# Nanobody designs against ribonuclease VapC

Target, bacterial ribonuclease VapC: MILVDSRGWIEYLAGRPKAGRFASYIEGREPLLVCAIEIYEVYKVIRRDISEERAVEAVSALRRATIAPVDEPLALEAADLSLTHGLAMADSLVYATARRFRAKLVTGDADFEGLAAPSSSADPRRTPHGGQSKRGALYG

Starting nanobody, numbered sequentially along the chain: EVQLVESGGGLVQAGESLRLSCAASGSIAGAQKAGWYRQPPGKQREGVAAIYLLGNIQYAESVKGRFAISKANAKNTVYLQMNSLRPEDTAVYYCKVAKDFRAYWGQGTQVTVSS

Computed backbone of the complex, before any changes:
């Protein structure tokens, strides 16, 4: 199962320069997973930068994937991961979703790419304070 | 499932034009990507032109300004207008549509440009 982050979806759907990078995953045989926060981000960015009509089209395309909701247990897990790994709120929700579904996370953000579950070769030392939090953070 | 059939290929002389058509068996409205690829003799398949869901169009540098891609959703057809053809444009041209997160390919049409 593949989870493409919001930037990857925007790159692909808008045909931006990195679209080809994400195409091999999106057009592949693996099932696609989308976190509900990505729908928010994709809609907002396309509506701001292009138009509401294009934003509706982009969200309609995303409905072909499996949509994972943001429920209370996921929100709490994401908050813990945010604190441990120094992730912004949306990134932590996407990462928590990838972990819960054991999905491969595909992203253009180098800081984020290494944290995919269950294939996490992620470096837990991405926290800005250099603290050791690897065990507690990944499974909180 | 979408089936794609290319047409419009053939033998032409350098400087002439051809228009390729790619007829789809189902709706291509809402397709994430529609485009053309080519495989020159003895070379790997390469991208030529693509239209993305949100309307942006990409061209290979070698065809920019000479080729034009378009899509007629009402006819379920993708076109490639090829102007100022050169011998190096000789290839098998393939239509590709990405819809419902699946890639569909045509069987290809031969374009041969003689000097």
């Amino acid at each position: 199962m593949i989870l493409v982050d919001s930037r990857g979806w925007i790159e692909y759907l808008a045909g931006r320069p990195k679209a080809g990078r994400f195409a091999s995953y999106i057009e592949g045989r693996e099932p696609l997973l989308v976190c509900a926060i990505e729908i928010y981000e994709v809609y907002k960015v396309i509506r701001r930068d292009i138009s509401e009509e294009r934003a509706v089209e982009a969200v309609s395309a995303l409905r072909r994937a499996t949509i994972a909701p943001v429920d209370e247990p996921l929100a709490l897990e994401a908050a813990d991961l945010s604190l441990t790994h120094g992730l912004a709120m949306a990134d932590s929700l996407v990462y928590a979703t990838a972990r819960r579904f054991r999905a491969k996370l595909v992203t253009g953000d180098a800081d984020f790419e290494g944290l995919a579950a269950p294939s996490s070769s992620a470096d837990p030392r991405r926290t800005p304070h250099g603290g050791q939090s690897k065990r507690g953070a990944l499974y909180g | 499932e979408v089936q794609l059939v290319e047409s419009g290929g053939g033998l032409v002389q350098a400087g002439e034009s051809l228009r390729l058509s790619c007829a789809a068996s189902g709706s291509i409205a809402g397709a994430q990507k529609a485009g053309w690829y080519r495989q020159p003799p003895g070379k790997q398949r390469e991208g030529v032109a693509a239209i993305y869901l949100l309307g942006n169009i990409q061209y290979a540098e070698s065809v920019k300004g000479r080729f034009a891609i378009s899509k007629a959703n009402a006819k379920n057809t993708v076109y490639l207008q090829m102007n100022s053809l050169r011998p190096e444009d000789t290839a098998v041209y393939y239509c590709k549509v990405a819809k419902d997160f699946r890639a569909y390919w045509g069987q290809g049409t031969q374009v041969t440009v003689s000097s």

All structures and binding changes here were predicted computationally rather than measured.

## CDR3 and the CDR2 loop

The first design substituted F to T at position 101, in CDR3. Its predicted binding far surpassed that of the starting sequence. F101 had lain against the target's W9, I26, L32, A61, R64 and A65. Threonine kept only the first three, but binder Q32 gained target A61, and binder L53 gained target E57 and A58. The smaller side chain may have let neighbouring loops settle closer. This became the parent sequence.

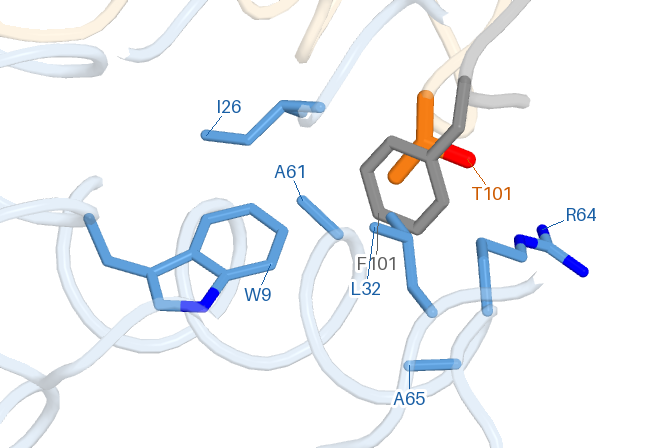
F to T at position 101 near target W9, I26 and L32, with the old side chain gray, the new one orange and target residues blue. Throughout, dashed lines are the polar contacts of just the one model drawn; the text counts only contacts that most of the models share.

The next design combined G to K at position 30 (CDR1) with N to L at position 56 (CDR2). The pair was a heavy loser for predicted binding. G30 had only grazed target E57, while N56 had hydrogen-bonded to the backbone of target G15, which a leucine side chain cannot do. The variant could not be placed reliably, and neither substitution could be singled out.

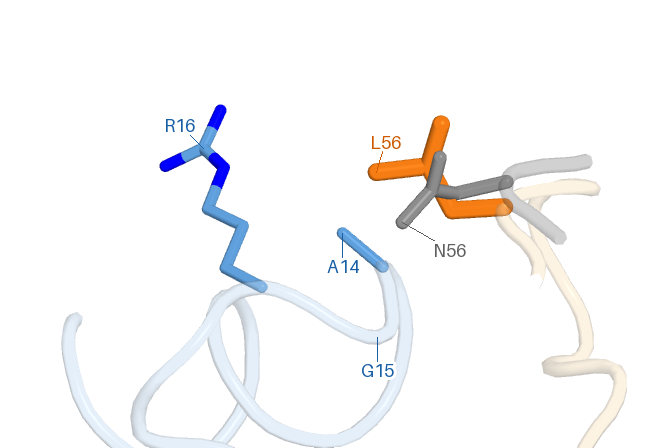
N to L at position 56, near target A14, G15 and R16.

L to G at position 53, L to Y at position 54 and D to E at position 100 came together. The variant showed greatly reduced predicted binding, with no dependable docking. Both CDR2 leucines had made backbone hydrogen bonds to target L13. L53 had also covered target L13, E57 and A58, and L54 target L13, A14, I46 and R54, while D100 rested on target R64. Removing one leucine side chain and enlarging the other plausibly spoiled that fit.

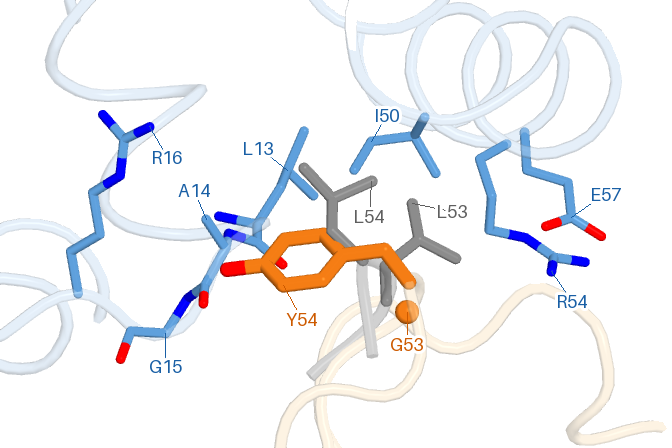
L to Y at position 54 and L to G at position 53, overlaid on the earlier design's pose near target L13, A14, R54 and E57.

Substituting T to K at position 101 gave much poorer computed binding. Lysine gave up the target's W9, I26 and L32 and touched only its R64. A positive charge probably suited neither the hydrophobic patch nor the arginine beside it.

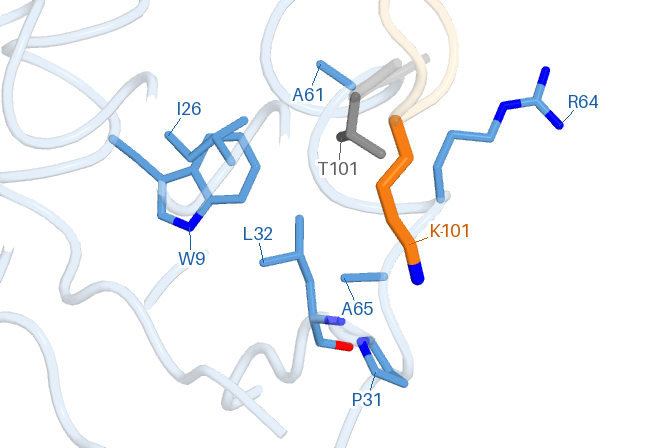
T to K at position 101, near target W9, I26, L32 and R64.

With L to S at position 54 and D to G at position 100, predicted binding trailed far behind the parent sequence. Serine kept the backbone bond to target L13 and added a hydrogen bond to the backbone of target A14, but lost the packing on target L13, I46 and R54. Glycine scarcely reached target R64, and binder N56 lost its bond to target G15. One new polar contact apparently could not offset these combined losses.

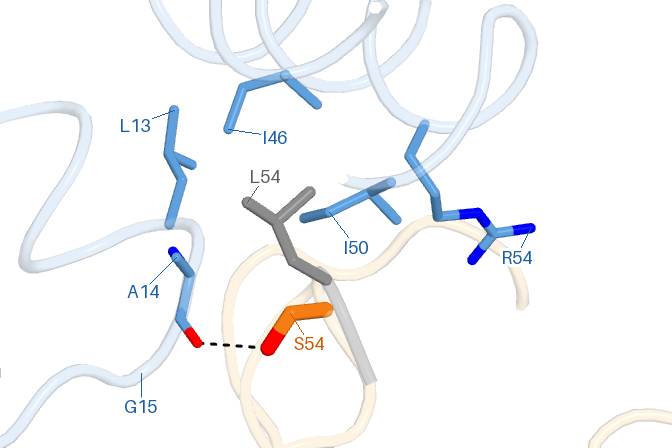
L to S at position 54, near target L13, A14, I46 and R54.

## Position 52 and the contacts around target R64

Y to I at position 52, in CDR2, came out a major loser for modelled binding. Tyrosine had lain across the target's A14, G15 and A19, whereas the variant had no trustworthy placement. A flat ring may fit over these small residues better than a branched chain.

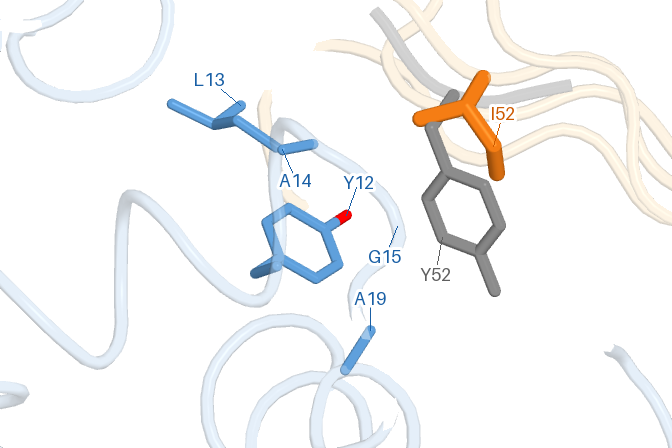
Y to I at position 52, near target A14, G15 and A19.

The design with D to N at position 100 showed essentially unchanged predicted binding, and the parent sequence was retained. Both side chains packed against target R64, suggesting that the negative charge contributed little here.

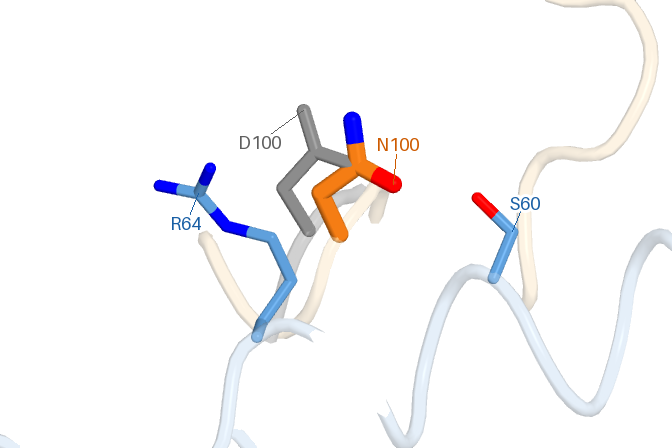
D to N at position 100, near target S60 and R64.

Another design joined Y to A at position 52, L to E at position 53 and D to H at position 100. The result was far poorer predicted binding and no reliable complex. It removed the ring over target G15, put an acid where leucine had met target E57, and altered the contact with target R64. Lost packing and charge repulsion were both plausible causes.

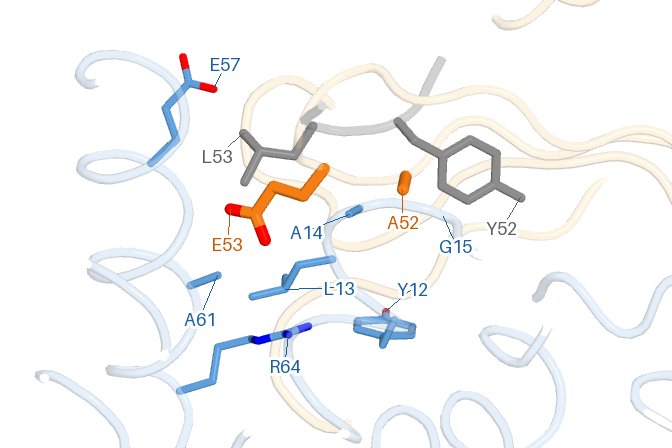
L to E at position 53 and Y to A at position 52, near target L13, A14, G15 and E57.

Q to R at position 58 (CDR2), D to N at position 100 and T to L at position 101 were tested together. Predicted binding surpassed that of the parent sequence. Binder R58 packed on target G15 in place of glutamine's hydrogen bond, and N100 stayed on target R64. L101 kept target W9 and L32, lost I26 and added A61, R64 and A65. Leucine may have filled the patch better, though its effect was not separated from the others. All three were carried forward.

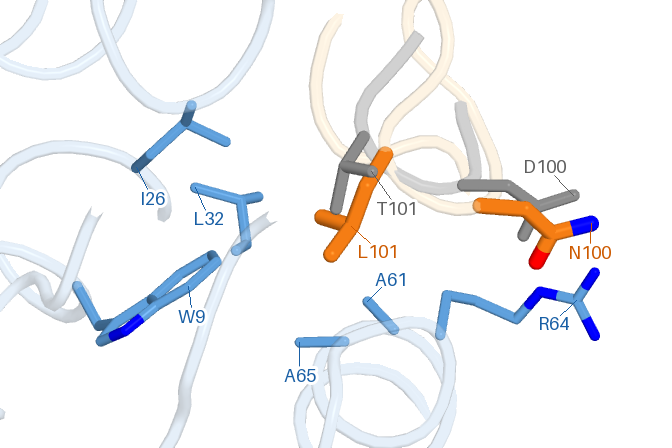
T to L at position 101 and D to N at position 100, near target W9, L32, A61 and R64.

N to K at position 100 was a loser for computed binding. Lysine still packed on target R64, so the contacts alone did not explain the drop, but repulsion between the positive charges could have.

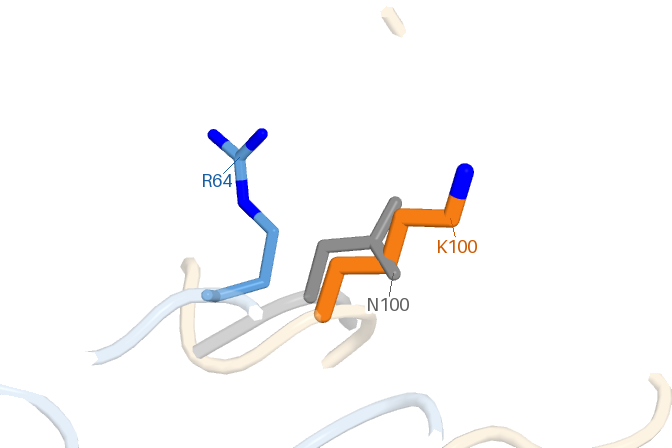
N to K at position 100, beside target R64.

## The patches around target W9 and L13

The variant with L to V at position 101 showed reduced predicted binding. Valine kept target W9, L32, A61 and R64 and traded A65 for I26. With contacts so similar, the shorter side chain may simply have filled the space less well.

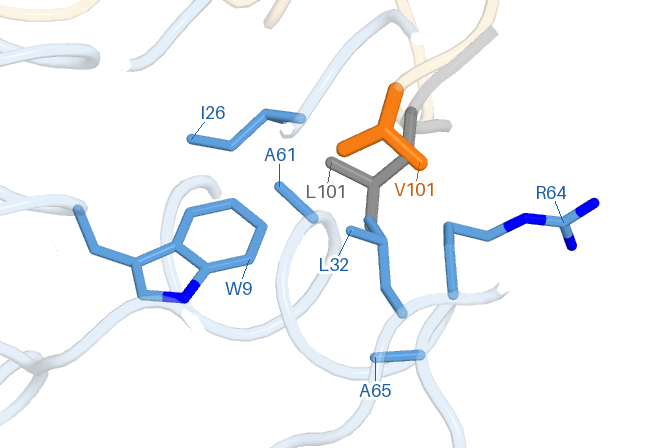
L to V at position 101, near target W9, I26, L32 and A65.

Substituting L to Q at position 53 led to much poorer modelled binding. Glutamine kept the backbone bond and packing with target L13 and hydrogen-bonded to the backbone of target E57. However, it lost leucine's packing on target R54, E57 and A58 and a backbone bond to that R54. Nonpolar cover of this helical surface seemed to matter more than the new bond.

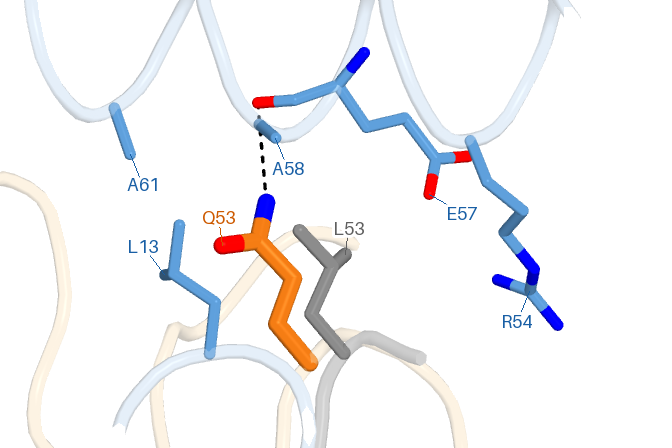
L to Q at position 53, near target L13, R54, E57 and A58.

With L to F at position 101, predicted binding trailed that of the parent sequence. The ring reached target Y12, I26, A58 and L62 but left L32, R64 and A65, and the nanobody shifted. Binder Q32 lost target L13 and A61, and binder L53 lost its backbone bond to target L13. As in the starting sequence, phenylalanine appeared too bulky to let the other loops sit well.

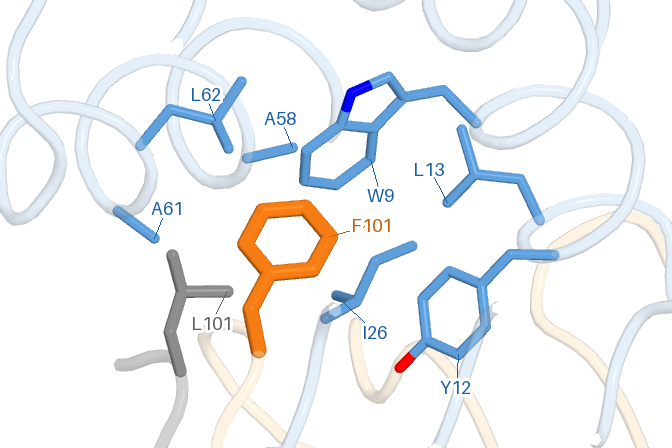
L to F at position 101, near target W9, Y12, I26 and L62.

## CDR1 and the target's G15 loop

G to S at position 30 with Y to K at position 52 was a large loser for predicted binding, and no credible binding mode emerged. G30 had hardly met target E57, so losing the ring over target A14, G15 and A19 was the likelier cause, although it was not isolated.

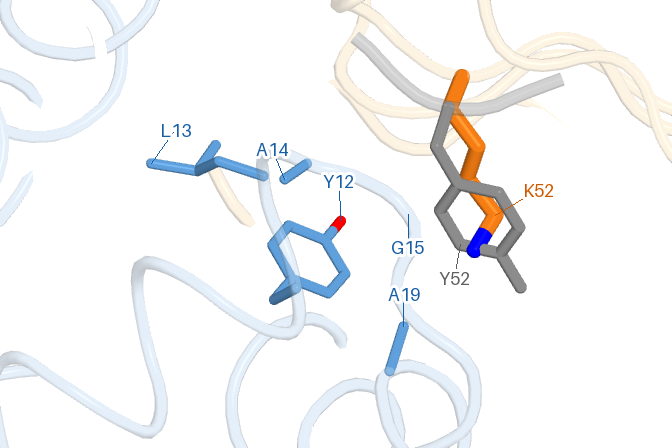
Y to K at position 52, near target A14, G15 and A19.

The design with K to A at position 33 (CDR1) and Y to F at position 52 showed improved predicted binding. Alanine gave up lysine's salt bridge to target E27 and made no stable contact. Phenylalanine stayed on target A14 and G15 but left A19. Meanwhile binder A103 came against target E27, and L101 reached target I26. The pair may have allowed CDR3 to sit closer, but neither was tested alone. Both were kept.

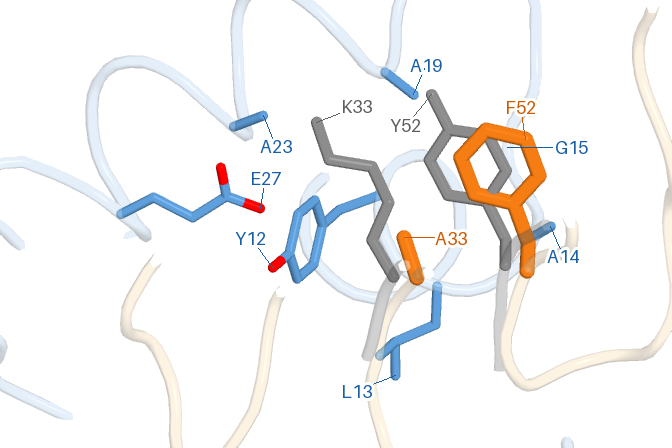
Y to F at position 52 and K to A at position 33, near target A14, G15, A19 and E27.

## The whole interface

The best design carried A33, F52, R58, N100 and L101. It had a confidently modelled interface and was predicted to bind far better than the start.

Final sequence: EVQLVESGGGLVQAGESLRLSCAASGSIAGAQAAGWYRQPPGKQREGVAAIFLLGNIRYAESVKGRFAISKANAKNTVYLQMNSLRPEDTAVYYCKVAKNLRAYWGQGTQVTVSS

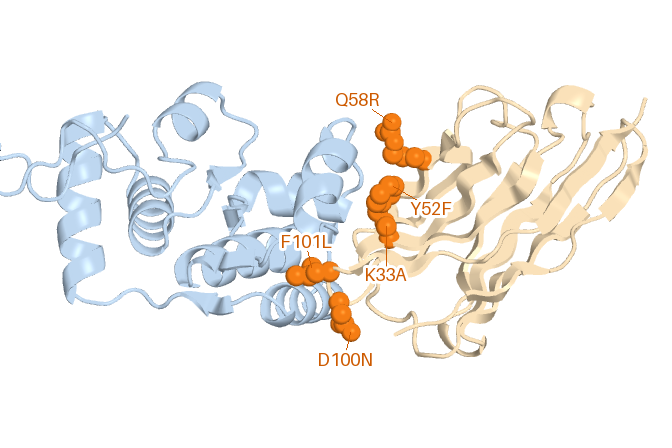
The final complex, with the target pale blue, the binder pale orange and side chains that differ from the start as orange spheres.

The predictions favored a medium-sized, uncharged side chain at binder position 101, against target W9, I26, L32 and A61. Leucine outperformed valine and phenylalanine, and lysine fared badly. In CDR2 they favored an aromatic ring at 52 over target A14 and G15, and leucines at 53 and 54, packing on the helices and backbone-bonded to target L13. Every design that removed the ring or either leucine fell sharply, though several carried other substitutions too.

Position 100 accepted aspartate or asparagine beside target R64, while lysine was disfavored. Binder N56 retained its hydrogen bond to the target's G15 loop, and binder K96 its salt bridge to target E27, whereas the salt bridge from K33 appeared dispensable. Overall, the predictions argued against positive charge near target R64, excess bulk at 101 and trading CDR2's hydrophobic packing for polar contacts.